# Mutating a minibinder against a DUF4276 family protein

The target was a DUF4276 family protein from Aquicella siphonis.

Target sequence: MKFYFLLEEYSMSLFLRDLLPRLFPTFIDEEHYSLRHHDGKEDLIGAIPPFIKGIASKFEVSVIIIHDQDNKDCVQLKAEIKQLCKHSTAPVFIPIPCRELEAWYLGDPEGFSSIYQEFDKVKKKNVFRRNPDDLIKPSKIIKDYVPSFSKTDAARNMGKIINTDKNKSKSFQYFIRELKKFVQKSIKIN

Starting minibinder: MTVEEAERAFEEAYERLLEAMDAGAPSPPPERRREMDEAVDEFYRAYGKYRRELREAERRERQ

Here is the predicted structure of the unmutated complex.
Amino acid sequence: MKFYFLLEEYSMSLFLRDLLPRLFPTFIDEEHYSLRHHDGKEDLIGAIPPFIKGIASKFEVSVIIIHDQDNKDCVQLKAEIKQLCKHSTAPVFIPIPCRELEAWYLGDPEGFSSIYQEFDKVKKKNVFRRNPDDLIKPSKIIKDYVPSFSKTDAARNMGKIINTDKNKSKSFQYFIRELKKFVQKSIKIN
Amino acid sequence: MTVEEAERAFEEAYERLLEAMDAGAPSPPPERRREMDEAVDEFYRAYGKYRRELREAERRERQ
């Protein structure tokens, strides 16, 4: 069994590159899993049906599809992507981060401030004390207060240190819990 | 079962998964993995070409 992560953007692949070994210590990149980023939403969506038909139907794979919620209804978005996978004989998991990946970072304000000292000065402001899953554009809000913030720099660093046990983002807690379940179920099947 | 009981049972099962994986995480045999990786590389090469052609066709249609 090999796990294919089909990702909407590059920063998610950077984040997962360092996070996945922390969750699954014996997994080896490109042996047990592969991270495949795409050039945005349309590129990801367009790849799903032919990947399912051409790869997932022929090999022992499990597919994880990570698409940001943005402004869409999470339930409707998940149903749309699941419909693209309706003929899959391979296991498919479709986690949808609330708004953006950056909401997950704000769920660990202590970890995020260890990467960006500028954030330590502002982490107690009301906007950062709110539920991070409720922030419309968390990446823009972060940039307004943390000029040194970069999506790729943050992804590299937060993947190494983000607290997976305590995080204010419910969408991150859901992702971690359901990913562990999916991997366990996919391995037991095989 | 309560939510708390279900979460505890899941975490215990996850720890057993990690323990079982210490004996060797399951992966495809090397020859099957090579075949799979070559097929995925070819898929993304062809898909990338298709996406470029699609974008070119859309650009011409706007002109």
């Amino acid at each position: 069994m090999k796990f294919y992560f089909l990702l909407e953007e590059y920063s998610m692949s950077l984040f997962l590159r360092d996070l996945l070994p922390r969750l699954f210590p014996t997994f080896i990149d490109e042996e047990h899993y592969s991270l495949r980023h795409h050039d945005g939403k349309e590129d990801l969506i367009g790849a799903i049906p032919p990947f399912i038909k051409g790869i997932a139907s022929k090999f022992e794979v499990s597919v994880i599809i990570i698409h940001d919620q943005d402004n869409k209804d999470c339930v409707q978005l998940k149903a749309e992507i699941k419909q693209l996978c309706k003929h899959s004989t391979a296991p498919v998991f479709i986690p949808i981060p609330c708004r953006e990946l950056e909401a997950w970072y704000l769920g660990d304000p202590e970890g995020f401030s260890s990467i960006y000292q500028e954030f330590d000065k502002v982490k107690k402001k009301n906007v950062f004390r709110r539920n991070p899953d409720d922030l419309i554009k968390p990446s823009k809000i972060i940039k307004d207060y943390v000029p040194s913030f970069s999506k790729t720099d943050a992804a590299r660093n937060m993947g190494k240190i983000i607290n997976t046990d305590k995080n204010k983002s419910k969408s991150f807690q859901y992702f971690i819990r359901e990913l562990k379940k999916f991997v366990q179920k996919s391995i037991k099947i095989n | 079962m309560t939510v708390e009981e279900a979460e505890r049972a899941f975490e215990e099962a996850y720890e057993r998964l990690l323990e079982a994986m210490d004996a060797g995480a399951p992966s495809p045999p090397p020859e099957r993995r090579r075949e799979m990786d070559e097929a995925v590389d070819e898929f993304y090469r062809a898909y990338g070409k298709y996406r470029r052609e699609l974008r070119e066709a859309e650009r011409r249609e706007r002109q």

All structures and binding outcomes described here were computed, and none was measured.

## Round 1: p.Tyr14Gln and p.Ser27Leu

Tyr14, in the binder's first helix, hydrogen-bonded to the backbone of target Leu23 and lay against Phe24 and Lys180. Ser27, in the binder's loop, hydrogen-bonded to target Glu31 and touched His32.

The double mutant underperformed the starting design in silico. Gln14 found no stable partner, and Leu27 kept only the His32 contact. Losing the aromatic ring, the serine hydroxyl or both may have loosened the interface.

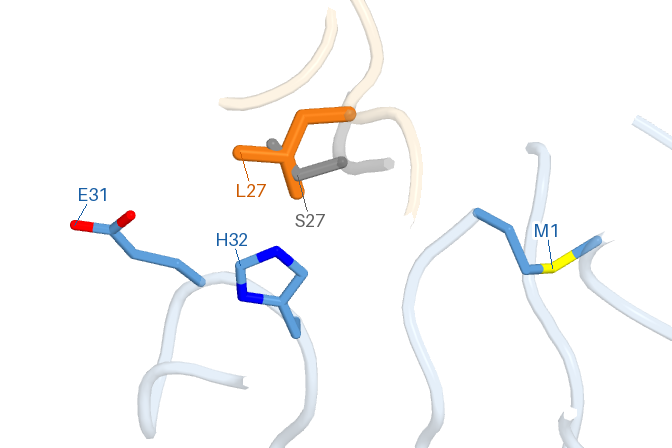
The p.Ser27Leu site beside target Met1, Glu31 and His32, with the old side chain gray, the new one orange and target residues blue. The close-ups each come from a single predicted structure, whose polar contacts are dashed; the text follows the consensus of the predictions, so the two can differ.

## Round 2: p.Tyr14Leu, p.Arg32Lys and p.Arg51Gln

Tyr14 was replaced again, along with two arginines in the binder's second helix. Arg32 touched target Phe59, hydrogen-bonded to the Lys58 backbone and formed a salt bridge with Glu60. Arg51 paired with target Asp43.

Predicted affinity decreased sharply, and the variant could not be placed reliably on the target. Leucine lacks tyrosine's hydroxyl, lysine offers fewer hydrogen bonds than arginine, and glutamine is uncharged, so any of the three could have contributed.

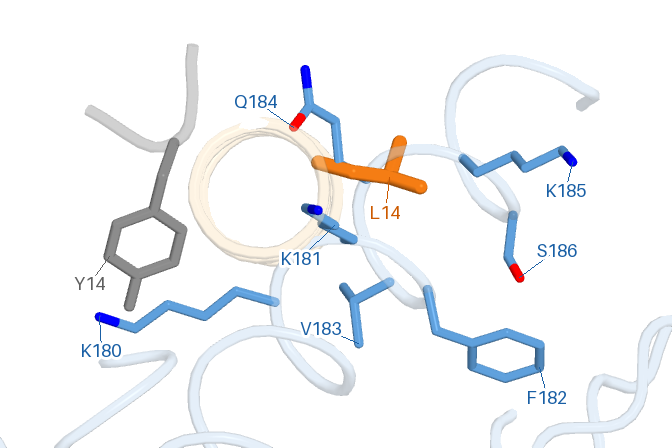
The p.Tyr14Leu variant laid onto the earlier design's pose, near target residues Lys180 to Ser186.

## Round 3: p.Ala25Leu and p.Tyr47Phe

Ala25, late in the binder's first helix, touched target Thr26, Phe27 and His32, with a backbone hydrogen bond to the last. Binder Tyr47, in the second helix, rested on target Gly46 and Ala47 and hydrogen-bonded to the backbone of Asp43 and Ala47.

This pair came out behind in the prediction. Leu25 reached target Ile187 and Phe47 stayed in place, but both positions lost their hydrogen bonds. The added hydrophobic surface apparently did not compensate.

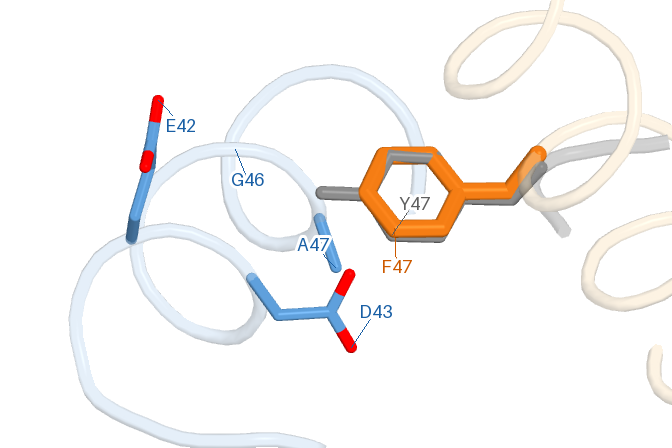
The p.Tyr47Phe site with target Glu42, Asp43, Gly46 and Ala47.

## Round 4: p.Glu35Phe

Glu35, in the binder's second helix, lay against target Phe59.

The mutation was predicted to improve binding and was carried forward. Phe35 touched the same residue, and an aromatic ring plausibly suited that neighbor better than a carboxylate. The pose also shifted: binder Tyr14 left target Leu23 to rest on Pro50 and hydrogen-bond to the backbone of Pro50 and Gly54. The gain may therefore have reflected the new placement as much as the local contact.

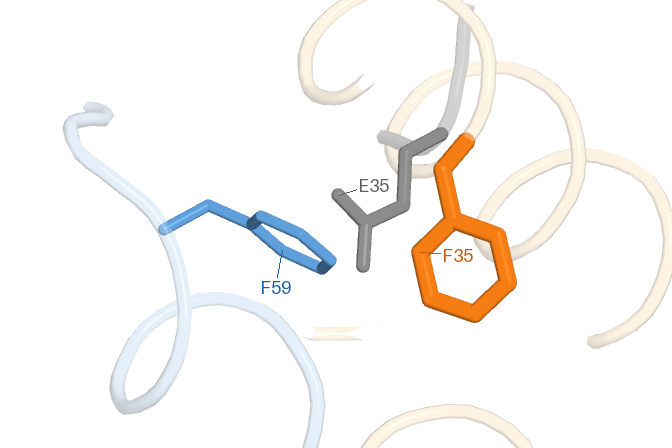
The p.Glu35Phe site next to target Phe59.

## Round 5: p.Val40Phe and p.Tyr44Ile

Both positions sat midway along the binder's second helix. Val40 nestled against target Tyr4 and Phe51, while Tyr44 contacted target Arg36, His38 and Phe51 and hydrogen-bonded to His38.

The variant fell far behind the best design so far in the prediction and had no dependable pose. Phenylalanine may have crowded a space suited to valine, and isoleucine could supply neither tyrosine's reach nor its hydroxyl.

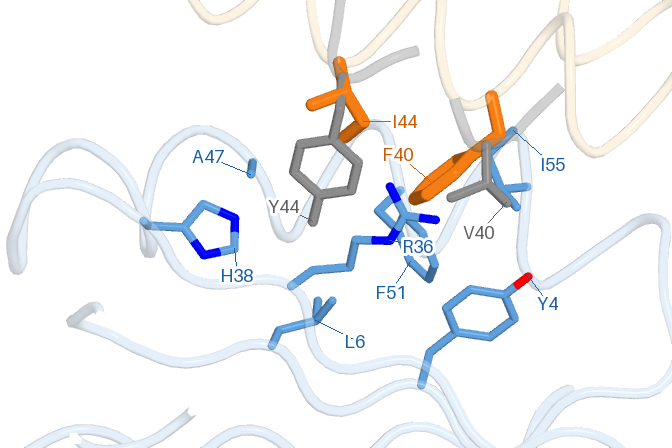
The p.Val40Phe and p.Tyr44Ile variant laid onto the earlier design's pose, near target Tyr4, Arg36, His38 and Phe51.

## Round 6: p.Tyr14Gln, p.Arg51Lys and p.Arg55Lys

Binder Tyr14 now engaged target Pro50 and Gly54. Near the end of the second helix, Arg51 formed a salt bridge with target Asp43, and Arg55 with both Asp39 and Asp43.

Together the mutations were predicted to impair binding severely. Gln14 only grazed Pro50. Lys51 kept its salt bridge, but Lys55 made no lasting contact despite retaining the charge. The likely costs were the tyrosine's interactions and arginine's ability to span two carboxylates.

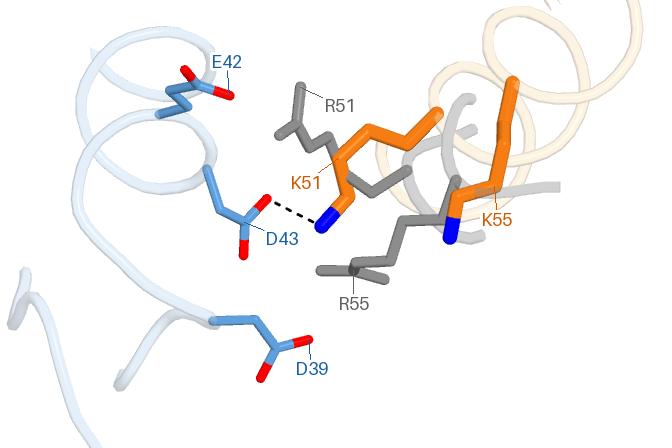
The p.Arg51Lys and p.Arg55Lys sites with target Asp39, Glu42 and Asp43.

## Round 7: p.Ala39Leu

Ala39, in the binder's second helix, only brushed target Ile55 and Phe59.

Predicted affinity decreased. Leu39 made fuller contact with Phe59, and binder Val40 gained contact with Ile55, so the contacts did not explain the decline.

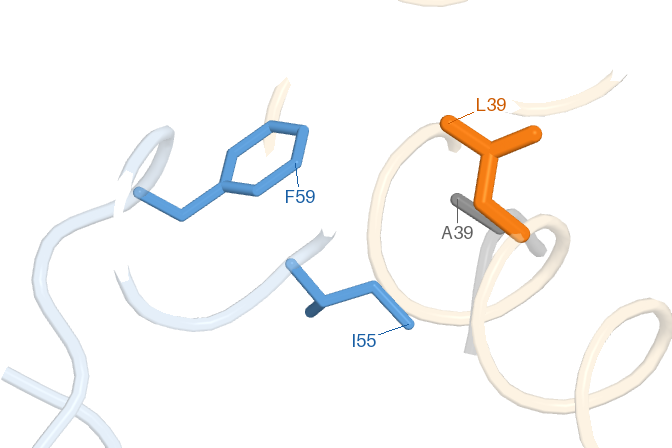
The p.Ala39Leu site with target Ile55 and Phe59.

## Round 8: p.Glu7Lys

Glu7, early in the binder's first helix, had no persistent contact with the target.

The charge reversal underperformed by a wide margin in silico. Lys7 also stayed clear of the target. Elsewhere, binder Phe35 lost target Phe59 and binder Met36 lost Lys2, although Arg51 gained a salt bridge to target Glu42. An indirect effect on the helices or on overall charge was possible, but the cause remained unclear.

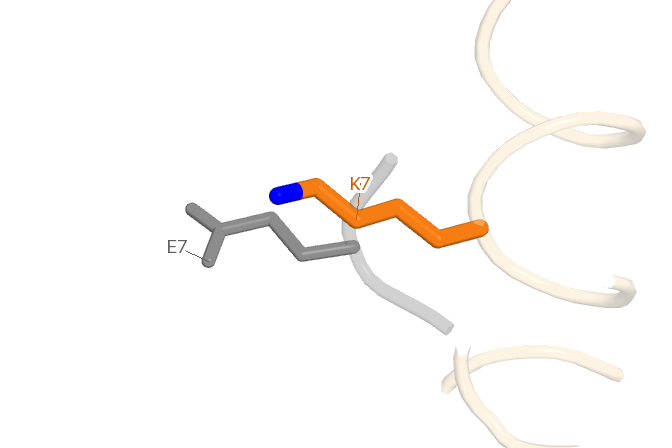
The p.Glu7Lys site, with no target residue close enough to be drawn.

## Round 9: p.Arg32Glu, p.Phe43Asp and p.Arg51Lys

In the binder's second helix, Arg32 hydrogen-bonded to the backbone of target Lys58, Phe43 covered target Pro50, Phe51 and Ile55, and Arg51 paired with target Asp43.

Predicted affinity dropped steeply, and no trustworthy pose emerged. A carboxylate on the hydrophobic patch once covered by Phe43 was a plausible cause, since burying charge is costly. Glutamate at position 32 also could not donate arginine's hydrogen bond, and the effects could not be separated.

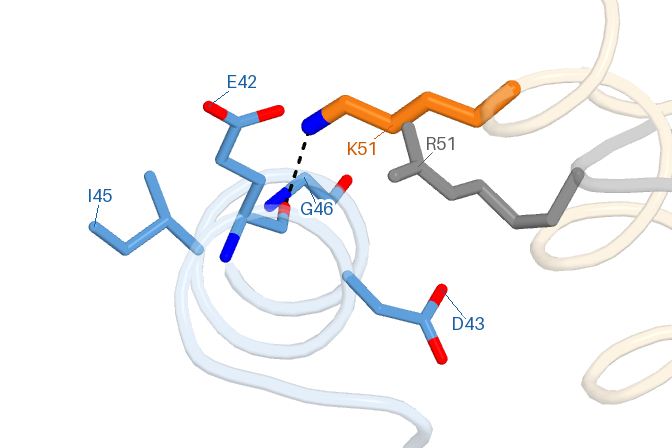
The p.Arg51Lys site with target Glu42, Asp43, Ile45 and Gly46.

## Round 10: p.Met36Gln and p.Arg51His

Binder Met36, in the second helix, lay against target Lys2 and Phe59, and Arg51 held its salt bridge with target Asp43.

The variant came out behind in the prediction. Gln36 kept Phe59 and hydrogen-bonded to target Tyr4, but left Lys2. His51 still touched Asp43 without a salt bridge, as expected of a shorter, mostly neutral side chain. The new hydrogen bond seemingly did not offset these losses.

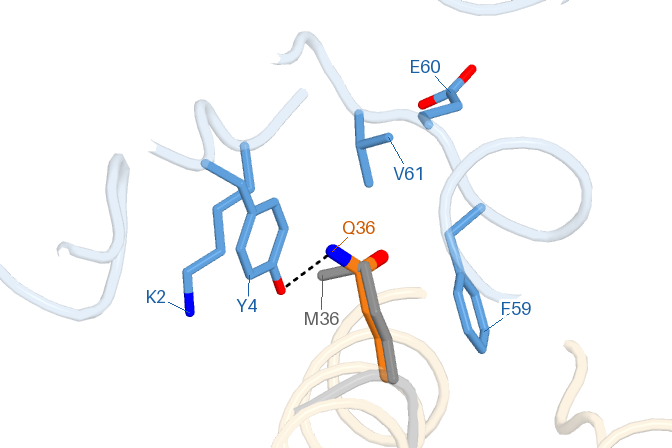
The p.Met36Gln site with target Lys2, Tyr4, Phe59, Glu60 and Val61.

## Round 11: p.Tyr14His, p.Met21Gly and p.Asp37Ala

In the binder's first helix, Tyr14 bonded to the backbone of target Pro50 and Gly54, and Met21 lay across Ile55, Lys58 and Phe59. Asp37, in the second helix, formed a salt bridge with target Lys2 and a hydrogen bond with Tyr4.

These mutations were predicted to impair binding. His14 held on to Pro50 but lost the bond to Gly54, while Gly21 and Ala37 made only glancing contacts. Each smaller residue gave up interactions, and glycine may also have destabilized its helix.

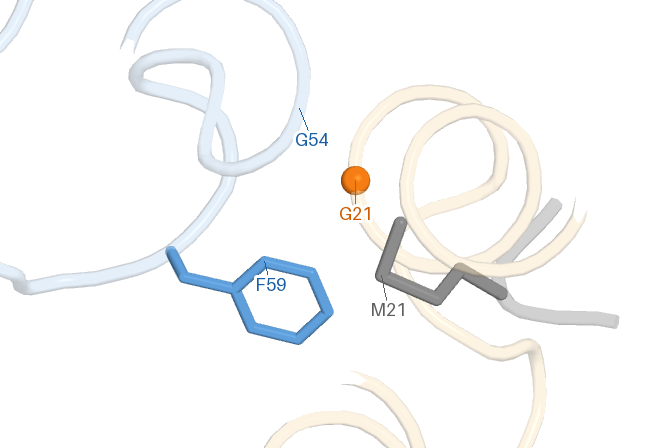
The p.Met21Gly site near target Gly54 and Phe59, with the old binder laid onto the new pose.

## Round 12: p.Gly24Ala, p.Met36Arg and p.Ala39Leu

Gly24, in the binder's first helix, made no consistent target contact. In the second helix, Met36 touched target Lys2 and Phe59, and Ala39 skimmed Ile55 and Phe59.

The triple mutant outperformed the best design so far in silico and replaced it. All three new side chains met Phe59, although binder Phe35 no longer did. Arg36 also reached target Val61, despite sitting near the like-charged Lys2. Closer enclosure of Phe59 and alanine's preference for helices may have helped. Because p.Ala39Leu had fared worse alone, the gain probably depended on one or both of its companions.

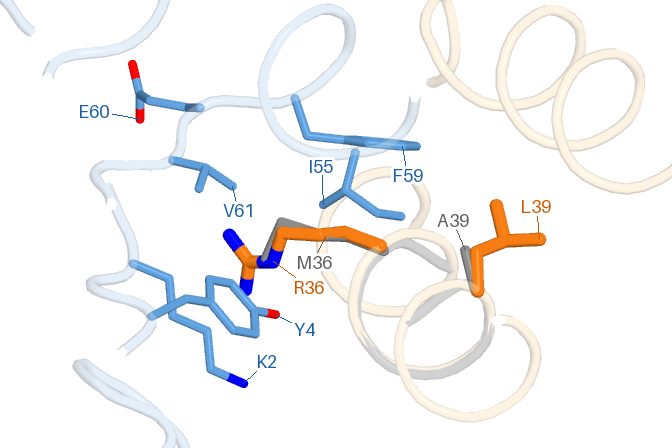
The p.Met36Arg and p.Ala39Leu sites with target Lys2, Ile55, Phe59 and Val61.

## Round 13: p.Asp37Asn

Binder Asp37 still formed a salt bridge with target Lys2 and a hydrogen bond with Tyr4, both on target strands.

Predicted affinity decreased greatly. Asn37 hydrogen-bonded to both residues, but the neutral amide could not form a salt bridge. Binder Asp22 and Ala24 also lost their contacts with target Lys58 and Phe59, respectively, so the decline may have involved changes well beyond the missing charge.

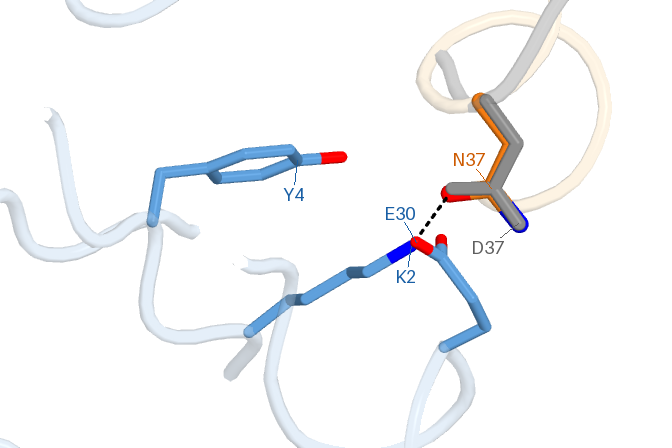
The p.Asp37Asn site with target Lys2, Tyr4 and Glu30.

## Round 14: p.Pro26Lys and p.Asp37Asn

Pro26, at the end of the binder's first helix, had no regular target partner. Asp37 again started from its bonds to target Lys2 and Tyr4.

The pair came out ahead of the round 12 design in the prediction, and both mutations were kept. Lys26 made no lasting target contact, and Asn37 bonded only to Lys2. Binder Ala25 gained target Lys58, while Leu39 drew back from Phe59.

Only p.Pro26Lys distinguished this variant from round 13, so the salt bridge was evidently dispensable in this setting. Removing proline may have let the helix end settle differently, but the contacts did not explain so large a reversal.

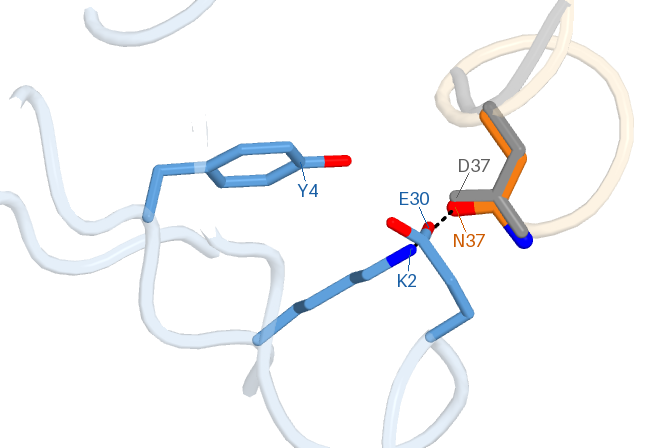
The p.Asp37Asn site in the double mutant, with target Lys2, Tyr4 and Glu30.

## Round 15: p.Ala25Gly, p.Leu39Ile and p.Phe43Val

Binder Ala25 rested on target Lys58 and Phe59, Leu39 lightly touched Ile55 and Phe59, and Phe43 covered Pro50 and Phe51.

This variant underperformed heavily in silico. Gly25 lost its contacts, Ile39 remained peripheral, and Val43 scarcely reached Pro50 and Ile55. Shrinking two contacting side chains probably left hydrophobic surface uncovered, and all three replacements were less favorable in a helix.

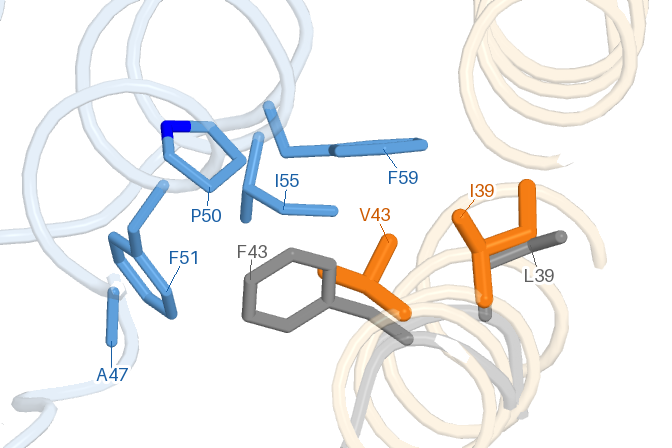
The p.Phe43Val and p.Leu39Ile sites with target Pro50, Phe51, Ile55 and Phe59.

## The final design and what the target favored

The round 14 design was the best overall, with a confidently modelled interface and far better predicted binding than the start. It carried p.Gly24Ala, p.Pro26Lys, p.Glu35Phe, p.Met36Arg, p.Asp37Asn and p.Ala39Leu.

Final sequence: MTVEEAERAFEEAYERLLEAMDAAAKSPPPERRRFRNELVDEFYRAYGKYRRELREAERRERQ

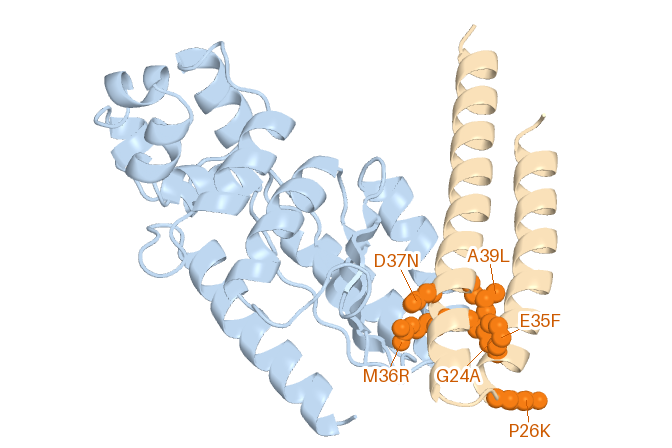
The final complex, with the target pale blue, the binder pale orange and side chains that differ from the start shown as orange spheres.

The predictions favored covering the target's hydrophobic surface from Pro50 to Phe59. On the binder, this meant an aromatic ring at position 43, a compact valine at 40, methionine at 21 and alanines at 24 and 25. The long arginine side chains at 32 and 36 also lay against Phe59.

Around this surface, they favored tyrosines that combined contact with hydrogen bonding: binder Tyr14 at target Pro50 and Gly54, Tyr44 at His38, and Tyr47 at the backbone of Asp43 and Ala47. Salt bridges joined binder Asp22 to target Lys58, binder Asp41 to target Arg36, and binder Arg51 to target Asp43. Most of these preferences were inferred from combined mutations or from the final contacts alone.

The predictions argued against variants that replaced those tyrosines or Arg51, shrank or charged Phe43, enlarged Val40, put glycine at contacting helix positions or reversed the charge of Glu7. Leu39 and Asn37 each came out behind alone and were favored only in combination with other mutations.